The target was a bacterial N-acetyltransferase domain-containing protein: MIEFRDARRADIDAMVDVQNAIHRAGLRSSQSDAAFVEERYFDPEHSIACTVADRDGVVVGFQSLKRAWPGNPYGVDEGWGIIGTHIDPEVGRSGIGRSLFARTLAAAEAAGLRHIDATIGADNAPALAYYAAMGFAPYRDGVEAIPHRLDL

The starting design was a 72-residue minibinder: MARKLSEEEIEELQKEHRRLVRILVFGELTPEEDEEYFEKYEAVARELYAQGVIFVPGNYREVFNDVASGYN

The two are predicted to dock like this:
Amino acid sequence: MIEFRDARRADIDAMVDVQNAIHRAGLRSSQSDAAFVEERYFDPEHSIACTVADRDGVVVGFQSLKRAWPGNPYGVDEGWGIIGTHIDPEVGRSGIGRSLFARTLAAAEAAGLRHIDATIGADNAPALAYYAAMGFAPYRDGVEAIPHRLDL
Amino acid sequence: MARKLSEEEIEELQKEHRRLVRILVFGELTPEEDEEYFEKYEAVARELYAQGVIFVPGNYREVFNDVASGYN
């Protein structure tokens, strides 16, 4: 059984493991660590939501949503949402992407967001397909990563 | 080859696409309702693909439910 719930700081090591599994599969350019995860996903000033997929006590994926701030490292316009999706490739085809997005989209609407950025690696076919299927579309040029947005 | 749609027609399909995603994601649907809405969703997504607006190869239900990687 898979439970979808808010991420907790106790999940940090498991979230690192998910990102590094994605890295080992060639779908993420850098390794992750606990400091990175804490800085990126447990920032109370900018985080709107971060949902984990918990399969029988094991975190197998997560999806984050932030409100963009001036000078953010993503290059996203102030006030937009910034979404990130991280799922262990070995649990792909498990149907969790739809359930993560349900919680993230609800949080985005409750926060009054007008746009959500998903900047996707140009060679990341699974992510390109996922975000396109959810209604995201390219909105500006990119070389190694292509910014996409969802309008709310 | 499908008919080329105007920019306005494409914008209307994109709005319908987002509407159907919301129904499928948030709806408390019976199995019959889920299948009905998913058929509508797939028809819209296939037309957007044919117009070069989106690229979703293969089985749309599998893609809609599956995720392989995260935000770069």

The site combined a largely nonpolar helical surface, including target Phe101, Ala102, Leu105 and Met134, with exposed strand backbone around target Thr85. Target Arg93, Arg98, Glu109 and Asp151 supplied charges. All structures were predicted, and every verdict on binding was computed from them, not measured. Each variant was compared with the reference, meaning the best design so far, initially the starting one.

## Variant 1: Ala68

Changing binder Ala68 to Ile was predicted to be harmful. This alanine, in the binder's C-terminal loop, had only grazed target Ile87 and Pro126. A larger hydrophobic side chain can fill such a gap, but the variant had no reliable pose, perhaps because branched isoleucine did not fit.

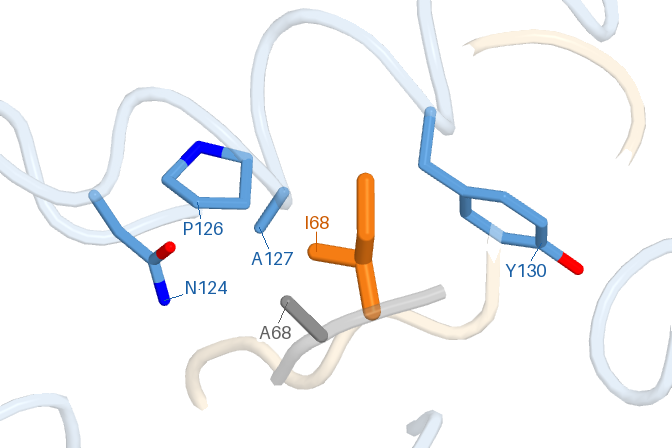
Ala68 to Ile, with the old side chain gray, the new one orange, and target Asn124, Pro126, Ala127 and Tyr130 blue. Dashes in these pictures mark polar contacts in a single prediction; the text follows the consensus of the predictions, so the two can differ.

## Variant 2: Asp66 and Gly70

Together, binder Asp66 to Asn and Gly70 to Leu were expected to hurt. Asp66, in helix 3, had lain against target Arg93 and hydrogen-bonded to its backbone, while loop residue Gly70 paired backbones with target Thr85. The variant could not be placed with confidence. Either the lost charge or the added bulk could have been responsible.

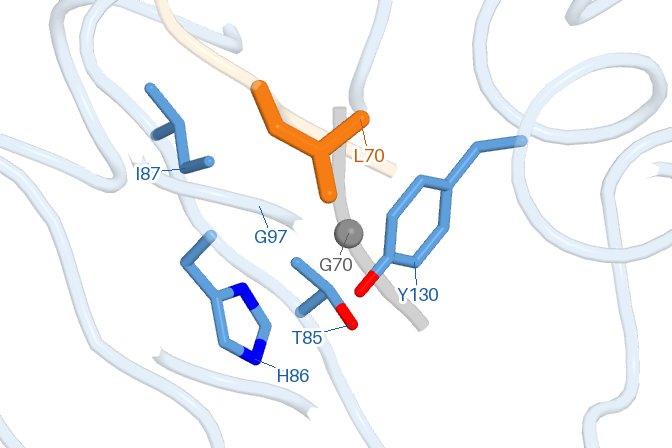
Gly70 to Leu, overlaid on the reference pose, near target Thr85, His86 and Ile87.

## Variant 3: Val21 and Tyr41

Binder Val21 to Leu with Tyr41 to Phe was predicted to be harmful. Val21, in helix 1, had rested on target Met134, and Tyr41, in helix 2, had hydrogen-bonded to the backbone of target Ala133. No dependable complex emerged. Even conservative substitutions alter a contact: leucine needs more room, and phenylalanine lacks tyrosine's hydroxyl.

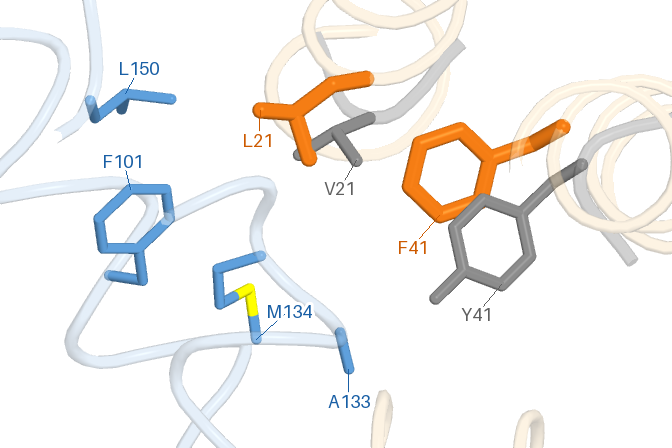
Val21 to Leu and Tyr41 to Phe, with target Phe101, Ala133, Met134 and Leu150.

## Variant 4: Asn72

At the binder's C-terminus, Asn72 to Asp was expected to hurt. The asparagine had made only glancing contact with target Thr119, yet a negative side chain of similar shape left the binding mode uncertain. The contacts did not explain this result.

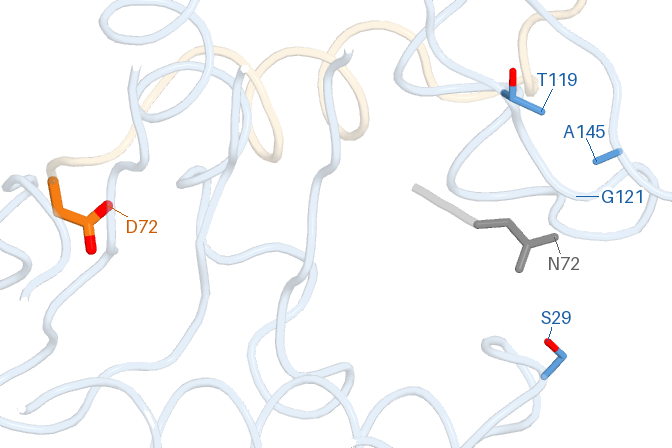
Asn72 to Asp, overlaid on the reference pose, near target Ser29, Thr119 and Ala145.

## Variant 5: Asn65 and Tyr71

Combining binder Asn65 to Trp with Tyr71 to Asn was predicted to do harm. Asn65, in helix 3, had hydrogen-bonded to target Arg98, while loop residue Tyr71 brushed target Arg28, Thr119 and the strand around Thr85. The variant found no convincing placement, and this comparison alone could not separate the substitutions.

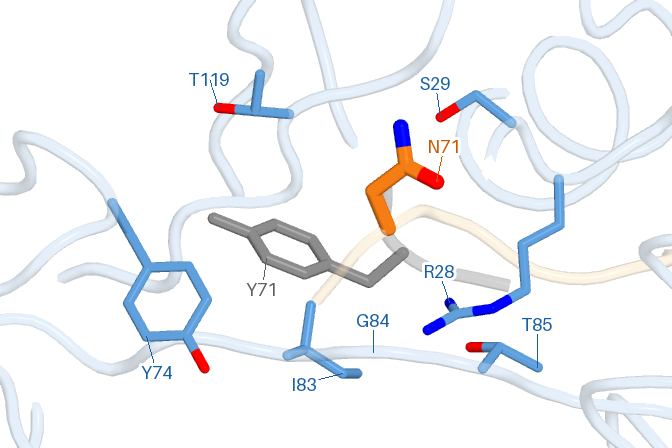
Tyr71 to Asn, with target Arg28, Ile83, Thr85 and Thr119.

## Variant 6: Asn65

On its own, binder Asn65 to Trp was also expected to hurt, and again the pose was unreliable. Tryptophan is bulky and lacks the amide oxygen that can accept a hydrogen bond from target Arg98, either of which may have mattered. This substitution could have accounted for the previous result, leaving the effect of Tyr71 to Asn unknown.

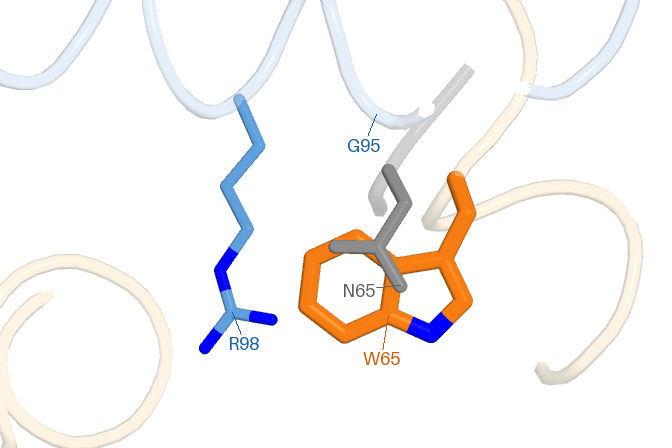
Asn65 to Trp beside target Gly95 and Arg98.

## Variant 7: Glu62

In binder helix 3, Glu62 to Ser was predicted to be harmful. The glutamate had formed a salt bridge with target Arg93, which short, neutral serine cannot reproduce. The complex became uncertain, suggesting that this charge pair helped position the helix.

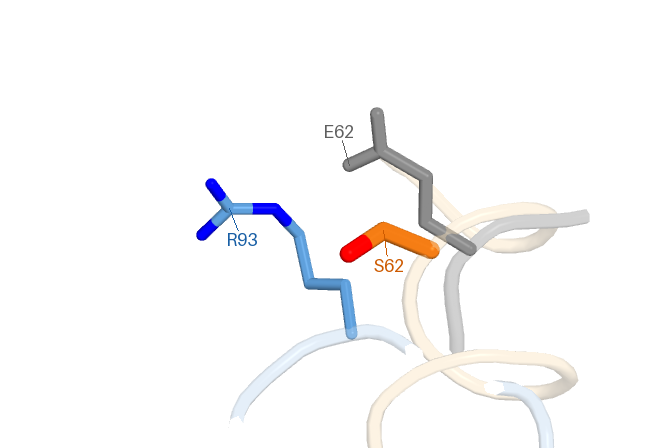
Glu62 to Ser beside target Arg93.

## Variant 8: Leu24

Binder Leu24 to Lys, in helix 1, was expected to hurt. Leu24 had hydrogen-bonded to target Arg98 through its backbone, which lysine could in principle also do. Nevertheless, no trustworthy pose resulted. A charged side chain may have been a poor replacement for a nonpolar one here, particularly a positive charge near arginine.

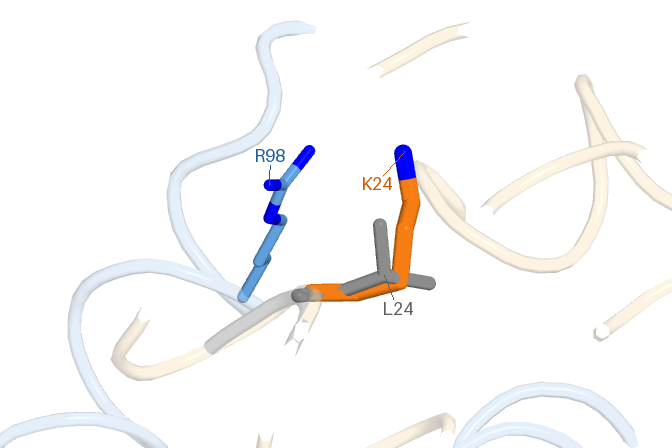
Leu24 to Lys near target Arg98.

## Variant 9: Gly70

The single binder substitution Gly70 to Ser was predicted to be harmful. Glycine had made a backbone hydrogen bond with target Thr85, whereas the serine variant had no well-defined placement. Together with variant 2, this suggested that the loop needed glycine's small size or conformational freedom to approach the strand.

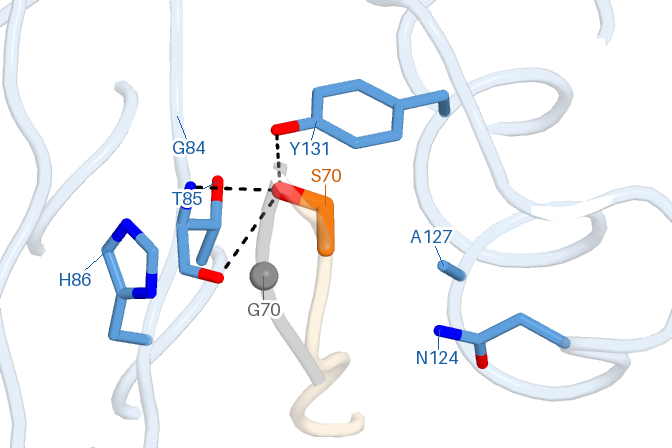
Gly70 to Ser, with target Gly84, Thr85, His86 and Asn124.

## Variant 10: Val21 and Leu24

Binder Val21 to Tyr plus Leu24 to Glu was expected to hurt badly. These helix 1 residues had contacted target Met134 and Arg98, respectively, and the variant could not be positioned reliably. Tyrosine may have crowded a space suited to valine, and glutamate, like lysine before it, put a charge in place of leucine. Their separate contributions were unresolved.

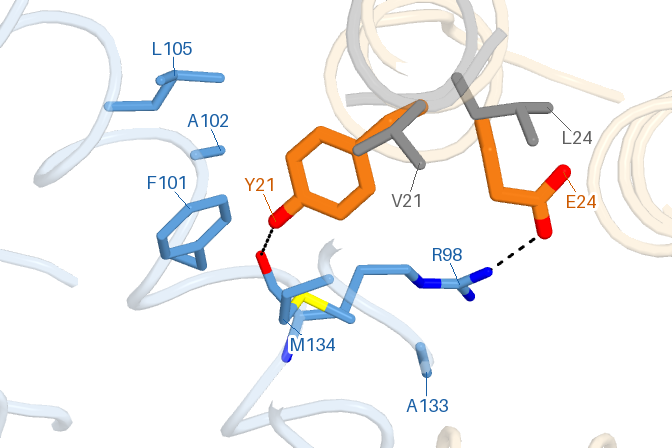
Val21 to Tyr and Leu24 to Glu, with target Arg98, Phe101, Leu105 and Met134.

## Variant 11: Phe26 and Phe55

Binder Phe26 to Asn with Phe55 to Tyr was predicted to be harmless but no real gain, so the starting design remained the reference. In helix 1, Phe26 had packed against target Ala102, Leu105 and Ala106, whereas asparagine only skimmed the first two. In the loop before helix 3, Phe55 had grazed target Ala132, and tyrosine added light touches on target Leu128 and Ala129.

Elsewhere, binder Asn72 gained a backbone hydrogen bond to target His86, and binder Val56 lost its packing on target Ala132. Gains and losses may have balanced.

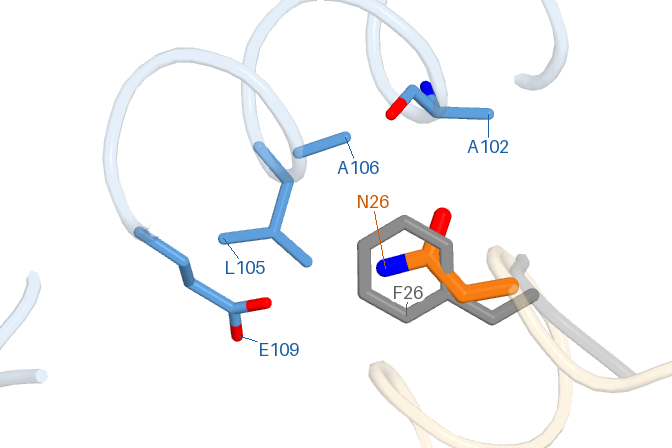
Phe26 to Asn, with target Ala102, Leu105, Ala106 and Glu109.

## Variant 12: Asp34

In binder helix 2, Asp34 to Glu was expected to help, and this variant became the reference. Both residues formed a salt bridge with target Arg98. Glutamate carries the same charge on a chain one methylene longer, which may have allowed a more comfortable geometry. Binder Ile54 also gained packing against target Ala132, so the benefit need not have been purely local.

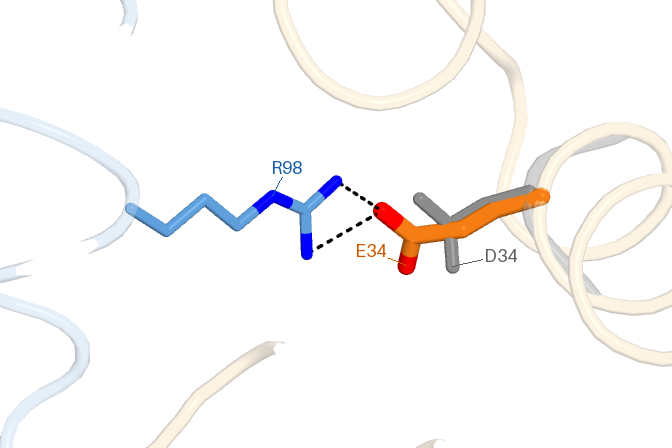
Asp34 to Glu beside target Arg98.

## Variant 13: Tyr41 and Asn72

Adding binder Tyr41 to His and Asn72 to Asp was predicted to be harmful. Histidine kept the hydrogen bond to the backbone of target Ala133. In the new reference, binder Asn72 had packed on target Ile83 and hydrogen-bonded to its backbone and to the target's own Tyr41. Aspartate left Ile83, formed a salt bridge with target Arg28 and lay against target Phe36 and Tyr41, hydrogen-bonding to the latter.

Binder Ile54, Pro57 and Tyr60 gained packing too. The contacts gave no clear explanation, a reminder that new interactions need not improve a prediction.

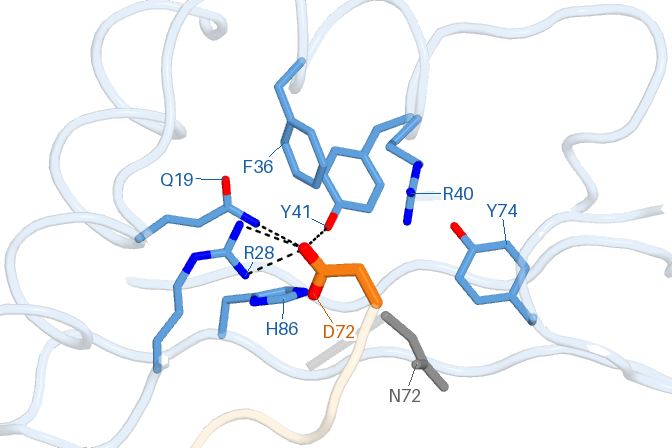
Asn72 to Asp, with target Arg28, Phe36 and Tyr41.

## Variant 14: Arg22 and Tyr71

Binder Arg22 to Phe with Tyr71 to Gln was predicted to be very harmful. Arg22, in helix 1, had formed a salt bridge with target Glu109, and Tyr71 had nestled against target Leu27, Arg28 and Asn124. No credible pose remained, plausibly because a charge pair and an aromatic contact were removed at once.

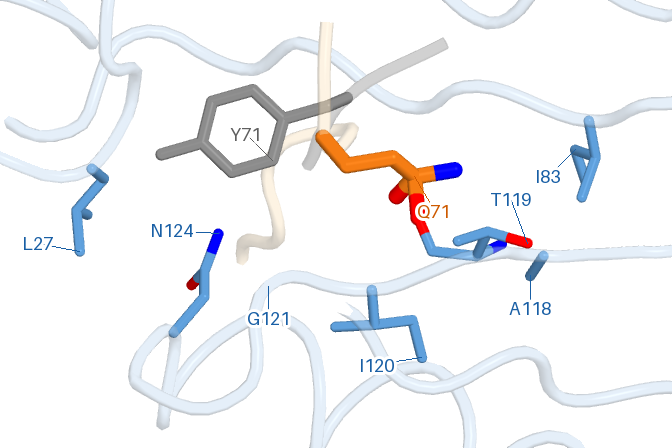
Tyr71 to Gln, with target Leu27, Ile83, Thr119 and Asn124.

## Variant 15: Tyr71 and Asn72

In the binder's tail, Tyr71 to Ser and Asn72 to Val were together expected to hurt. Serine barely reached target Leu27 and Asn124, where the ring had packed. Valine only brushed target Thr85 and His86, without asparagine's hydrogen bonds to target Tyr41 and Ile83. A looser tail was a likely cause, and the Glu34 design stayed the reference.

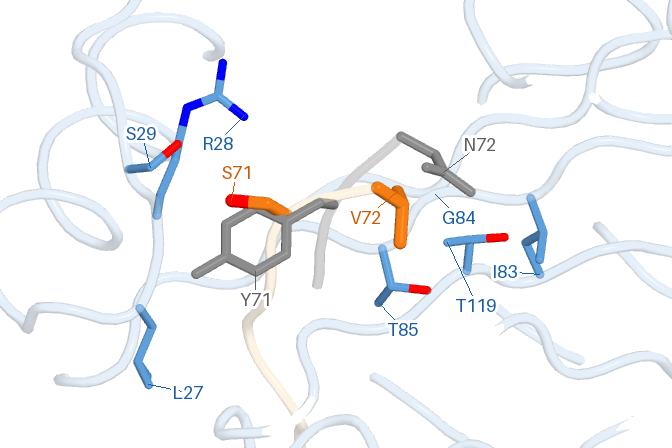
Tyr71 to Ser and Asn72 to Val, with target Leu27, Arg28, Ile83 and Thr85.

## Variant 16: Phe55 and Val67

Binder Phe55 to Leu with Val67 to Asn was expected to help greatly, and both loop substitutions joined Glu34 in the reference. Phe55 had lacked a consistent target contact, but leucine settled against target Pro138 and Ile146. Val67 had packed on target Ile87, Gly92 and Ile96, whereas asparagine lay against target Gly97 and Arg98. Binder Arg18 also gained a salt bridge with target Asp151, and binder Val56 gained packing on target Leu128.

Leucine may have fitted the nonpolar patch better than a rigid ring, and a polar amide may have suited the arginine's surroundings. Neither substitution was tested alone, so the credit belonged to the pair.

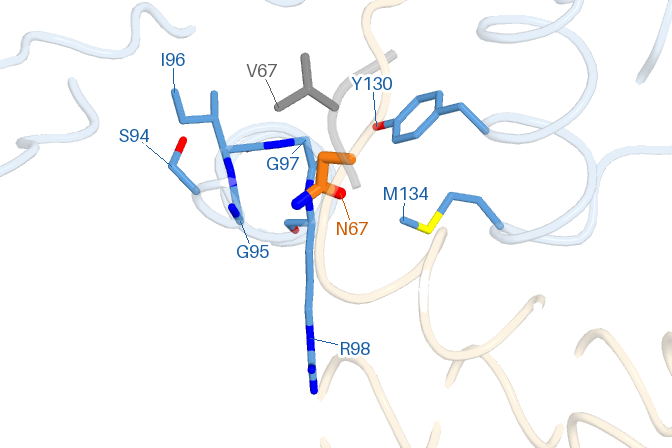
Val67 to Asn, with target Ile96, Gly97, Arg98 and Tyr130.

## Variant 17: Gln14 and Glu34

Binder Gln14 to Ile with Glu34 to Lys was expected to hurt severely. Gln14, in helix 1, had scarcely touched target Ala137, while Glu34 had held its salt bridge with target Arg98. The variant had no reliable pose. Turning that attraction into repulsion was the likelier cause, although isoleucine could have contributed.

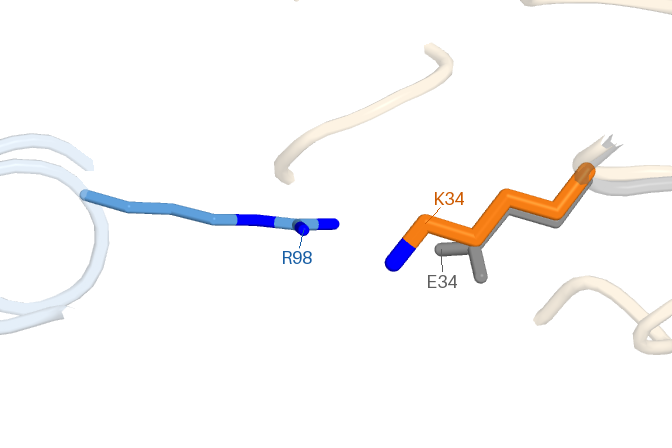
Glu34 to Lys, overlaid on the reference pose, beside target Arg98.

The best design overall was variant 16, carrying Asp34 to Glu, Phe55 to Leu and Val67 to Asn: MARKLSEEEIEELQKEHRRLVRILVFGELTPEEEEEYFEKYEAVARELYAQGVILVPGNYREVFNDNASGYN

Its interface was modelled with confidence, and it was predicted to bind far better than the starting design.

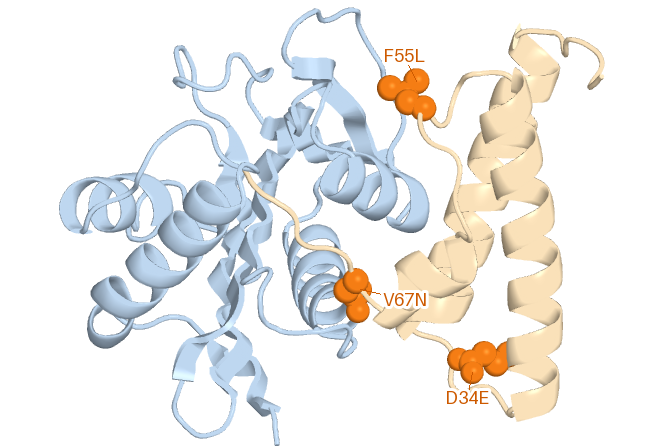
The final complex, with the target pale blue, the binder pale orange and the side chains that differ from the start as orange spheres.

Against this target, the predictions favored complementary charges: acidic binder residues at 34 for target Arg98 and at 62 and 66 for target Arg93, and arginines at 18 and 22 for target Asp151 and Glu109. At 34, glutamate was preferred to aspartate. Target Arg98 was a hub, also meeting binder Phe64, Asn65, Asn67 and the backbone of Leu24.

Nonpolar binder residues at 21, 25, 26, 54, 56, 63 and 64 covered the target's helices, although Phe26 was replaceable in one pairing, and binder Tyr41 supplied a hydrogen bond to target Ala133. Leucine at 55 with asparagine at 67 gave the largest predicted gain. In the binder's tail, the predictions favored small Ala68 and Gly70 followed by aromatic Tyr71, with the last two pairing backbones with the target's strand.

The single substitutions to avoid were Ile at 68, Ser at 70 or 62, Trp at 65, Lys at 24 and Asp at 72. Enlarging binder Val21, replacing binder Arg22, Tyr41, Asp66 or Tyr71, and reversing the charge at 34 were also disfavored, though each was tested only alongside another substitution.